The target is a (S)-ureidoglycine aminohydrolase cupin domain-containing protein from Bacillaceae, possibly just one domain of it.

Target sequence: MAFVVKKISTQEFEQLGIDTWEPWENTTHKAPWKVEETESFYVLEGEVNITVGDTTYNVTENMLVSLPKGLVCIWDIPKYLKKVYKLNFEMD

Starting minibinder: SKEREKRIEEDSRQLVQEIWNLILLMEQAGSEEYDYYIKETMANIKRFVKARDDPKIVEIAKKRVLEKAEAEGSKEKLEFFEKIAAQL

In silico complex, binder last:
Amino acid sequence: MAFVVKKISTQEFEQLGIDTWEPWENTTHKAPWKVEETESFYVLEGEVNITVGDTTYNVTENMLVSLPKGLVCIWDIPKYLKKVYKLNFEMD
Amino acid sequence: SKEREKRIEEDSRQLVQEIWNLILLMEQAGSEEYDYYIKETMANIKRFVKARDDPKIVEIAKKRVLEKAEAEGSKEKLEFFEKIAAQL
């Protein structure tokens, strides 16, 4: 299991092929989420707060996240999030 | 147009995910916290649908969610789907 939250460079963005990933956007919304398929996503604009257990991760522009299948979290978009995502992406 | 078709496909895939997540929340209903999340998620879905303003997105998403629920063989998920679809 690899829960990943990190800011990445333009070079890493290109090397991972993130420009081919699926677009997704939403506005203010907060709900529990059980991840059904490992999801990698990259934030193009805005932010989301992801709470896993007692830890809240503030995910903002240019950050890459990987949420493993089976993770239970709280997904909280305070205002706006635009991301691109890919299911079952292997980073290494 | 190709741009409209691409946007419809992308938006319908997102709507499928949003409806499916709402179904899963409804399966966990039984607390004030989950009732709140169910209401807010339904409201968010309605806002998404209104903002896109294209009935084909809703048509495609409803069909795909129904197919997914039927493939799982879950009477409960089918019942929740029907409640959601009636509001869209």

Every structure here is computed, and every change in binding is a prediction rather than a measurement.

## Round 1: positions 13 and 21

Substituting R to E at position 13 and N to V at position 21 is predicted to be strongly deleterious. The variant cannot be placed reliably on the target, so the only clues are the old contacts, both from the binder's first helix.

Binder R13 forms a salt bridge with target E22, and a glutamate would turn that attraction into repulsion. Binder N21 only grazes target P32 and W33, but valine has no side-chain hydrogen bonding and, being β-branched, suits a helix poorly. Either substitution could be responsible. The starting design remains the incumbent, the best design so far.

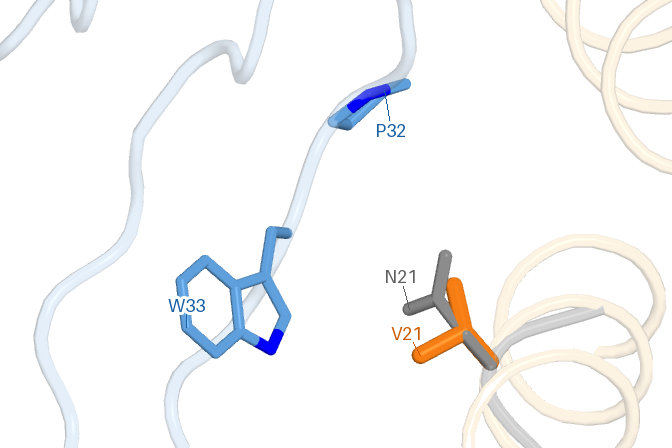
N to V at position 21, overlaid on the earlier pose, with the old side chain in gray, the new one in orange and target P32 and W33 in blue. Dashes in these pictures mark polar contacts in a single prediction; the description keeps to bonds found in a majority of the models.

## Round 2: positions 37 and 41

With Y to L at position 37 and T to L at position 41, the design is expected to be a much weaker binder. No convincing complex emerges, and the incumbent stays.

Both positions lie in the second helix. Binder Y37 rests against target K30, A31 and P32, while binder T41 hydrogen bonds to target H29. Leucine offers neither a broad, flat ring nor a hydroxyl, so the pair plausibly loosens this helix's hold on the target strand, though the two effects cannot be separated.

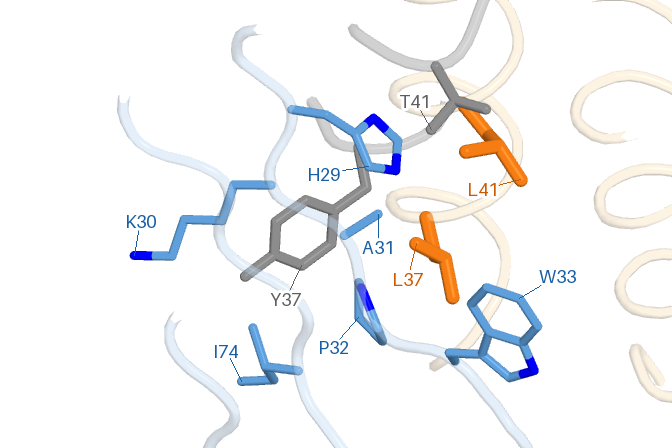
Y to L at position 37 and T to L at position 41, beside target H29, K30, A31, P32, W33 and I74.

## Round 3: positions 40 and 80

The combination of E to M at position 40 and F to N at position 80 is predicted to be beneficial. In the second helix, binder E40 hardly reaches target H29, whereas methionine settles against both H29 and K30. Its flexible, nonpolar side chain suits a histidine ring and the hydrocarbon stem of a lysine. Position 80, in the fourth helix, has no lasting target contact before or after.

Elsewhere, binder E10 gains packing against target E22 as binder R13 loses it, and binder N21 now leans on target W33. Binder T41 trades its hydrogen bond to target H29 for packing, and binder Q17 loses its hydrogen bond to target Y85. Methionine looks the likelier contributor, but this round does not isolate it. Both substitutions are carried forward.

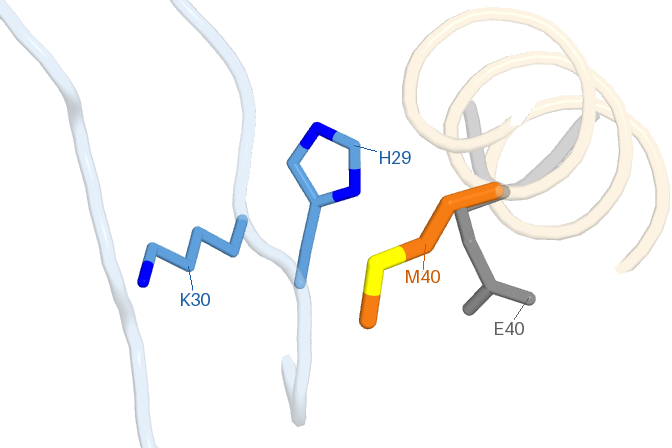
E to M at position 40, with target H29 and K30.

## Round 4: position 37

Y to E at position 37 gives what is expected to be a far weaker binder, and it is discarded. The variant has no dependable bound arrangement.

Glutamate might seem a good partner for target K30, but the tyrosine also covers target A31 and P32. Aromatic rings sit well against proline, while a carboxylate is costly to remove from water. Since this substitution comes alone, it points directly to binder Y37 as an important residue.

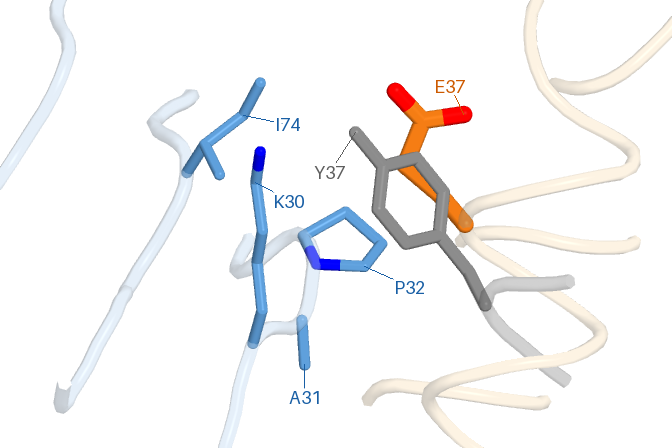
Y to E at position 37, near target K30, A31, P32 and I74.

## Round 5: position 20

Changing W to F at position 20 is predicted to be deleterious. Binder W20, in the first helix, hydrogen bonds to target E36 in a loop. Phenylalanine still lies against that glutamate, but its ring is smaller and lacks the indole NH donor. The cost could come from the lost polarity, the lost size or both. The incumbent keeps its tryptophan.

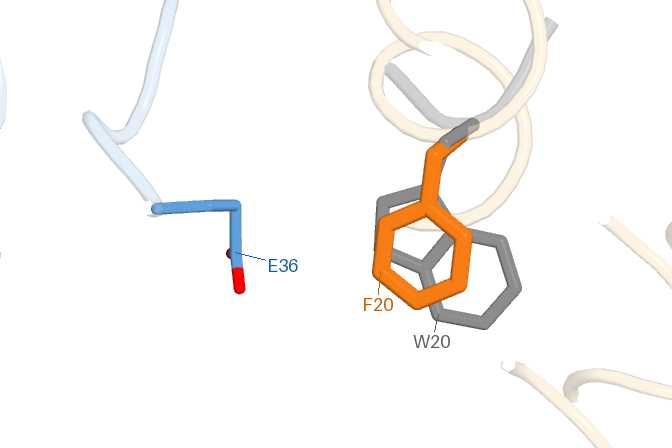
W to F at position 20, next to target E36.

## Round 6: position 18

The variant with E to R at position 18 is expected to be a weaker binder. Binder E18, in the first helix, only brushes target W24 and N26. Arginine does more, hydrogen bonding to the backbone of target E25 and to target N26, which it also lies against.

Its neighbors change too. Binder Q14 moves its hydrogen bond from the backbone of target E25 to that of P23, and binder N21 loses both a hydrogen bond to the target P32 backbone and its packing against W33. The arginine's new contacts apparently fail to repay those disturbances, and E18 stays.

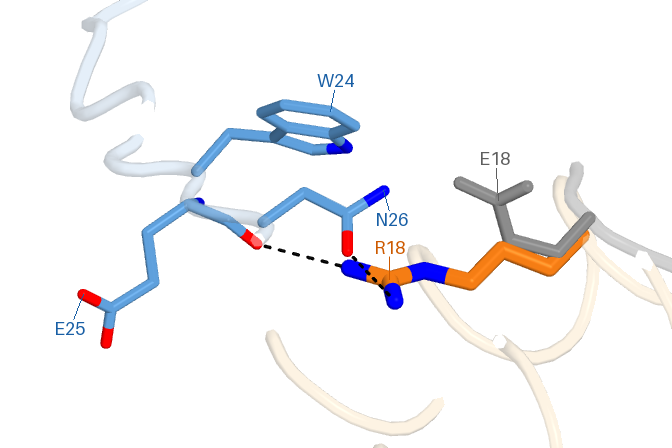
E to R at position 18, with target W24, E25 and N26.

## Round 7: position 13

R to Y at position 13 is predicted to be highly deleterious. The salt bridge to target E22 disappears, and the tyrosine lies against target E37 and L87 instead.

Binder E10 now has its negative charge near target E22 and no longer rests on P23. Binder Q14 loses its hydrogen bond to the target E25 backbone, and binder T41 its packing against target H29, although binder N21 gains a hydrogen bond to the target K34 backbone. Aromatic packing seems a poor replacement for arginine beside these acidic groups, so the incumbent stands.

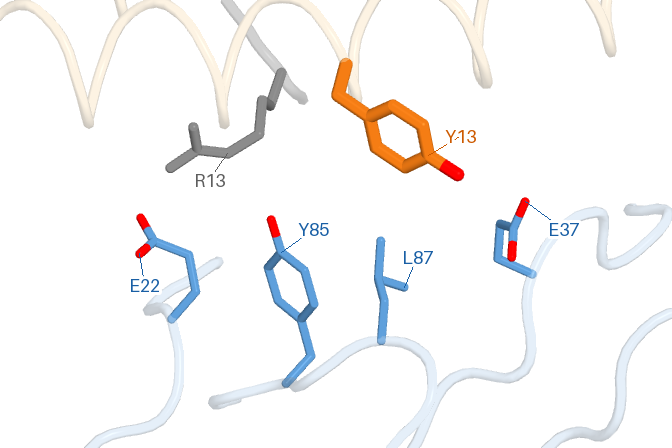
R to Y at position 13, among target E22, E37, Y85 and L87.

## Round 8: positions 24 and 25

Pairing L to H at position 24 with L to K at position 25 yields a design expected to be a much weaker binder. Its placement on the target is uncertain, and neither substitution is kept.

In the incumbent's first helix, L24 makes only glancing contact with target E36, and L25 sits against target P32. A charged lysine is probably a poor match for that nonpolar proline ring, but the histidine may share the blame.

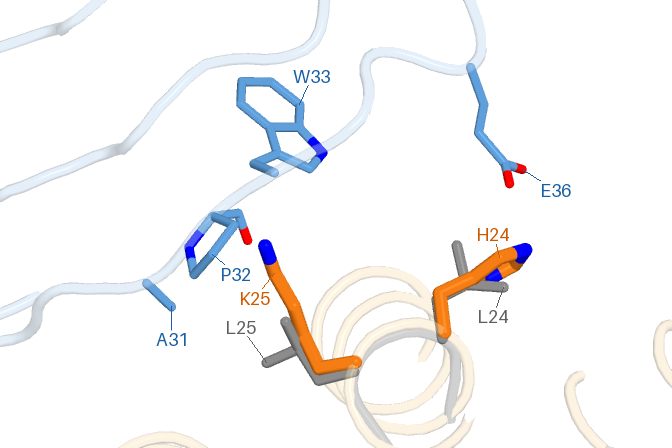
L to H at position 24 and L to K at position 25, overlaid on the earlier pose with target A31, P32, W33 and E36.

## Round 9: positions 18 and 37

Together, E to P at position 18 and Y to F at position 37 are predicted to be severely deleterious. There is no trustworthy complex to inspect, and both are dropped.

Proline lacks a backbone NH and could kink the first helix in the middle of its binding face. Phenylalanine preserves the ring that covers target K30, A31 and P32 but removes the hydroxyl. Proline is the more obvious suspect, so this result cannot show whether that hydroxyl matters.

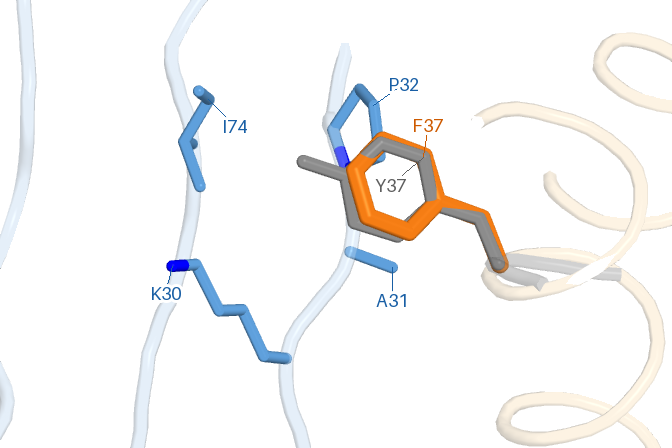
Y to F at position 37, overlaid on the earlier pose with target K30, A31, P32 and I74.

## Round 10: positions 11 and 41

With D to H at position 11 and T to S at position 41, the design is expected to be a stronger binder, and it becomes the incumbent.

The contacts do not explain the gain. Position 11, in the first helix, has no persistent target contact with either residue, and serine at 41 only skims target H29, where threonine packed. Removing an acidic residue might help against a target rich in glutamates, but neither substitution can be credited alone.

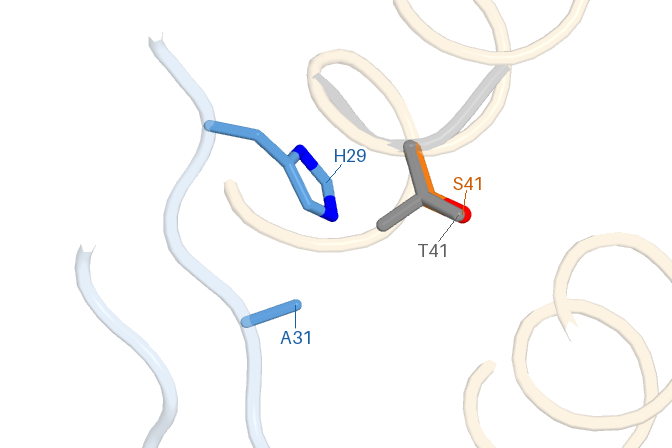
T to S at position 41, beside target H29 and A31.

## Round 11: position 5

Substituting E to R at position 5 is predicted to be deleterious. Neither side chain, near the start of the first helix, consistently touches the target, yet the binder shifts its position.

Binder E10 leaves target P23 to lie against target L87 and hydrogen bond to its backbone, and binder H11 gains a hydrogen bond to target E22. Meanwhile, binder R13 loses its salt bridge to E22, and binder Q14 comes off target W24. The charge reversal seems to act indirectly, through how the helix docks. E5 is retained.

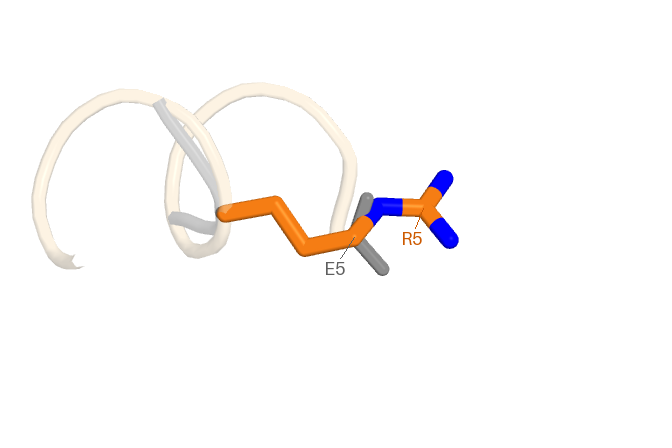
E to R at position 5, with the old binder overlaid on the new pose and no target residue near enough to draw.

## Round 12: position 40

M to E at position 40 produces what is expected to be a weaker binder. Restoring the original glutamate gives up the packing against target H29 and K30 and leaves only a faint contact with H29.

This reversal isolates what round 3 could not: methionine itself is favored here, presumably because nonpolar contact is worth more than a negative charge near the target's lysine. M40 stays.

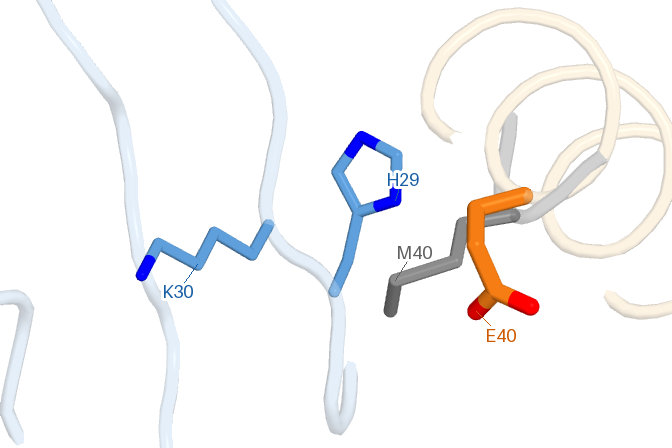
M to E at position 40, with target H29 and K30.

## Round 13: position 13

R to K at position 13 is predicted to be strongly deleterious. Lysine keeps the salt bridge with target E22, but binder E10 stops packing against that residue and brings its own negative charge close to it.

Positive charge alone is evidently not enough. Arginine's flat guanidinium group, with its broader hydrogen bonding, may organize these acidic side chains in a way that lysine, tyrosine and glutamate cannot. The incumbent keeps R13.

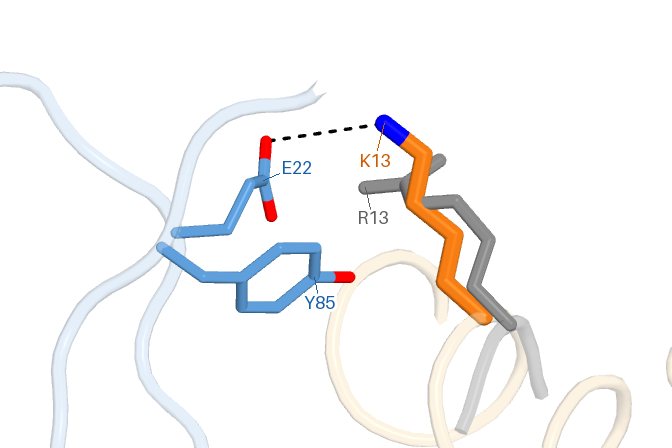
R to K at position 13, near target E22 and Y85.

## Round 14: position 10

The design carrying E to M at position 10 is expected to be a far weaker binder. Methionine lies against target E22 and P23 just as glutamate does, so the contacts leave the result unexplained. One possibility is that binder E10 helps position binder R13, a helical turn away, which an uncharged residue would do less well. The substitution is rejected.

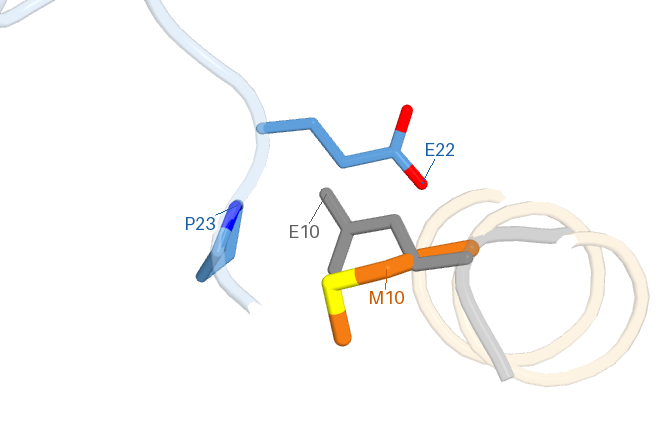
E to M at position 10, beside target E22 and P23.

## Round 15: positions 21 and 40

Combining N to V at position 21 with M to W at position 40 is predicted to be highly deleterious. No credible docking results, and the incumbent is unchanged.

Binder N21 hydrogen bonds to the backbone of target P32 and rests on W33, and valine has no amide to offer that backbone. Tryptophan may also be too bulky for methionine's place against target H29 and K30. Both variants containing V21 fare badly, which is suggestive, but each carries a second substitution.

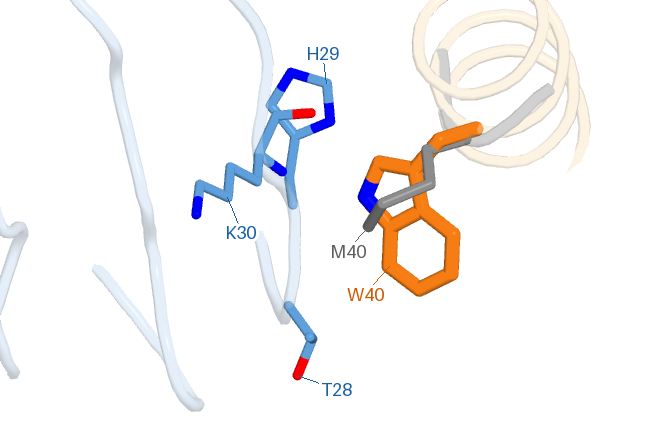
M to W at position 40, with target T28, H29 and K30.

## Round 16: positions 10 and 41

With E to R at position 10 and S to N at position 41, the variant is expected to be a much weaker binder. Arginine maintains the packing against target E22 and P23, and asparagine hydrogen bonds to the target K30 backbone, where serine merely skimmed H29. Hydrogen bonds also appear from binder E18 to target N26, and from binder N44 and R47 to target T27.

However, binder W20 loses its hydrogen bond to target E36, and binder N21 loses its hold on target P32 and W33. As in round 6, new polar contacts come with a loss at N21. Removing E10 may also matter, given round 14. Neither substitution is carried forward.

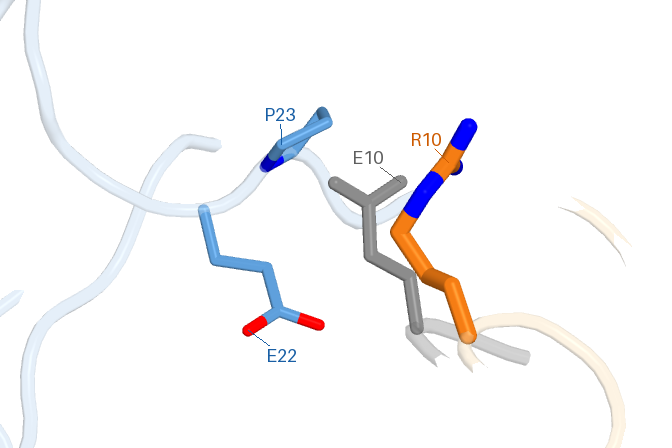
E to R at position 10, next to target E22 and P23.

## Round 17: position 24

L to W at position 24 is predicted to be beneficial. Where leucine scarcely reaches target E36, the indole spreads across target P32, W33, K34 and V72. A large aromatic face probably suits this patch of rings and hydrocarbon groups, which leucine leaves unused.

Binder E18 also gains packing against target W33, and binder W20 exchanges its hydrogen bond to target E36 for packing, so that bond is not indispensable. Binder E10 ends up with its charge close to target E22, suggesting that this proximity alone does not account for rounds 7 and 13. The tryptophan is kept.

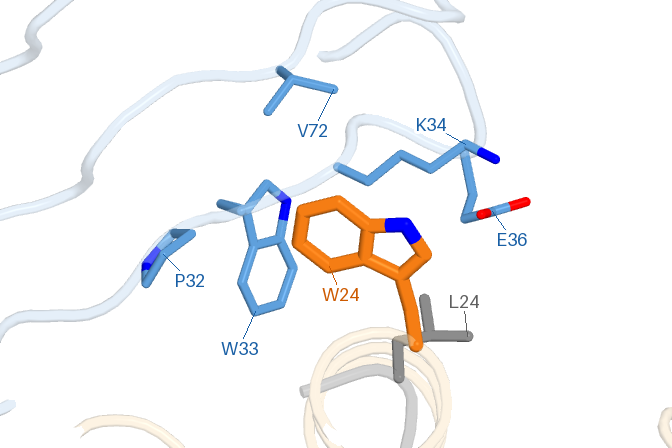
L to W at binder position 24, with target P32, W33, K34, E36 and V72.

## The resulting design and the target's preferences

The round 17 design is the best overall and is expected to be a much stronger binder than the start, with a confidently modelled interface. It carries D to H at position 11, L to W at position 24, E to M at position 40, T to S at position 41 and F to N at position 80.

Final sequence: SKEREKRIEEHSRQLVQEIWNLIWLMEQAGSEEYDYYIKMSMANIKRFVKARDDPKIVEIAKKRVLEKAEAEGSKEKLENFEKIAAQL

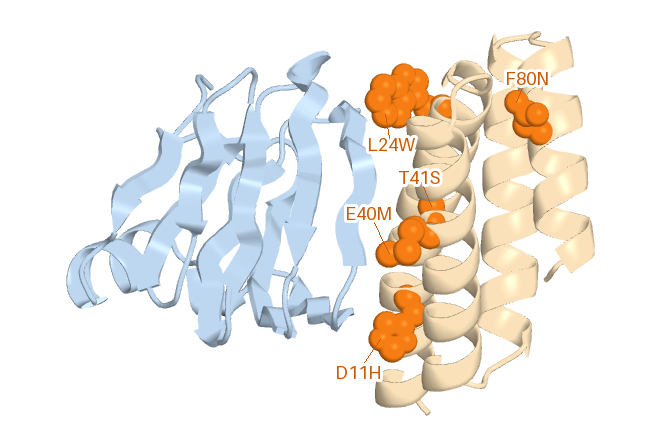
The whole final complex, with the target in pale blue, the binder in pale orange and side chains that differ from the start as orange spheres.

The predictions favor aromatic and nonpolar coverage around target P32, supplied by binder W24, L25, Y34 and Y37. Beside these, they favor tryptophan at binder position 20 against target E36, and probably a small amide at 21 that bonds to the backbone of target P32 and K34. Methionine is preferred to glutamate at binder position 40, although it is not among the final model's main contacts.

Around target E22, the preference is specifically for binder R13, with E10 retained. Binder Q14 hydrogen bonds to target E22 and the P23 backbone, and binder Q17 and E18 rest on target W33. From the second helix, N44 and R47 bond to target N26 and the T28 backbone respectively, though neither is varied here.

The predictions argue against replacing R13 even with lysine, putting an acid at 37, shrinking the ring at 20, or placing arginine at 5 or 18. Paired substitutions add caution about proline within the first helix, valine at 21 and lysine at 25. Overall, they favor extending the packing where a side chain falls short of the target over adding hydrogen bonds at the expense of existing contacts.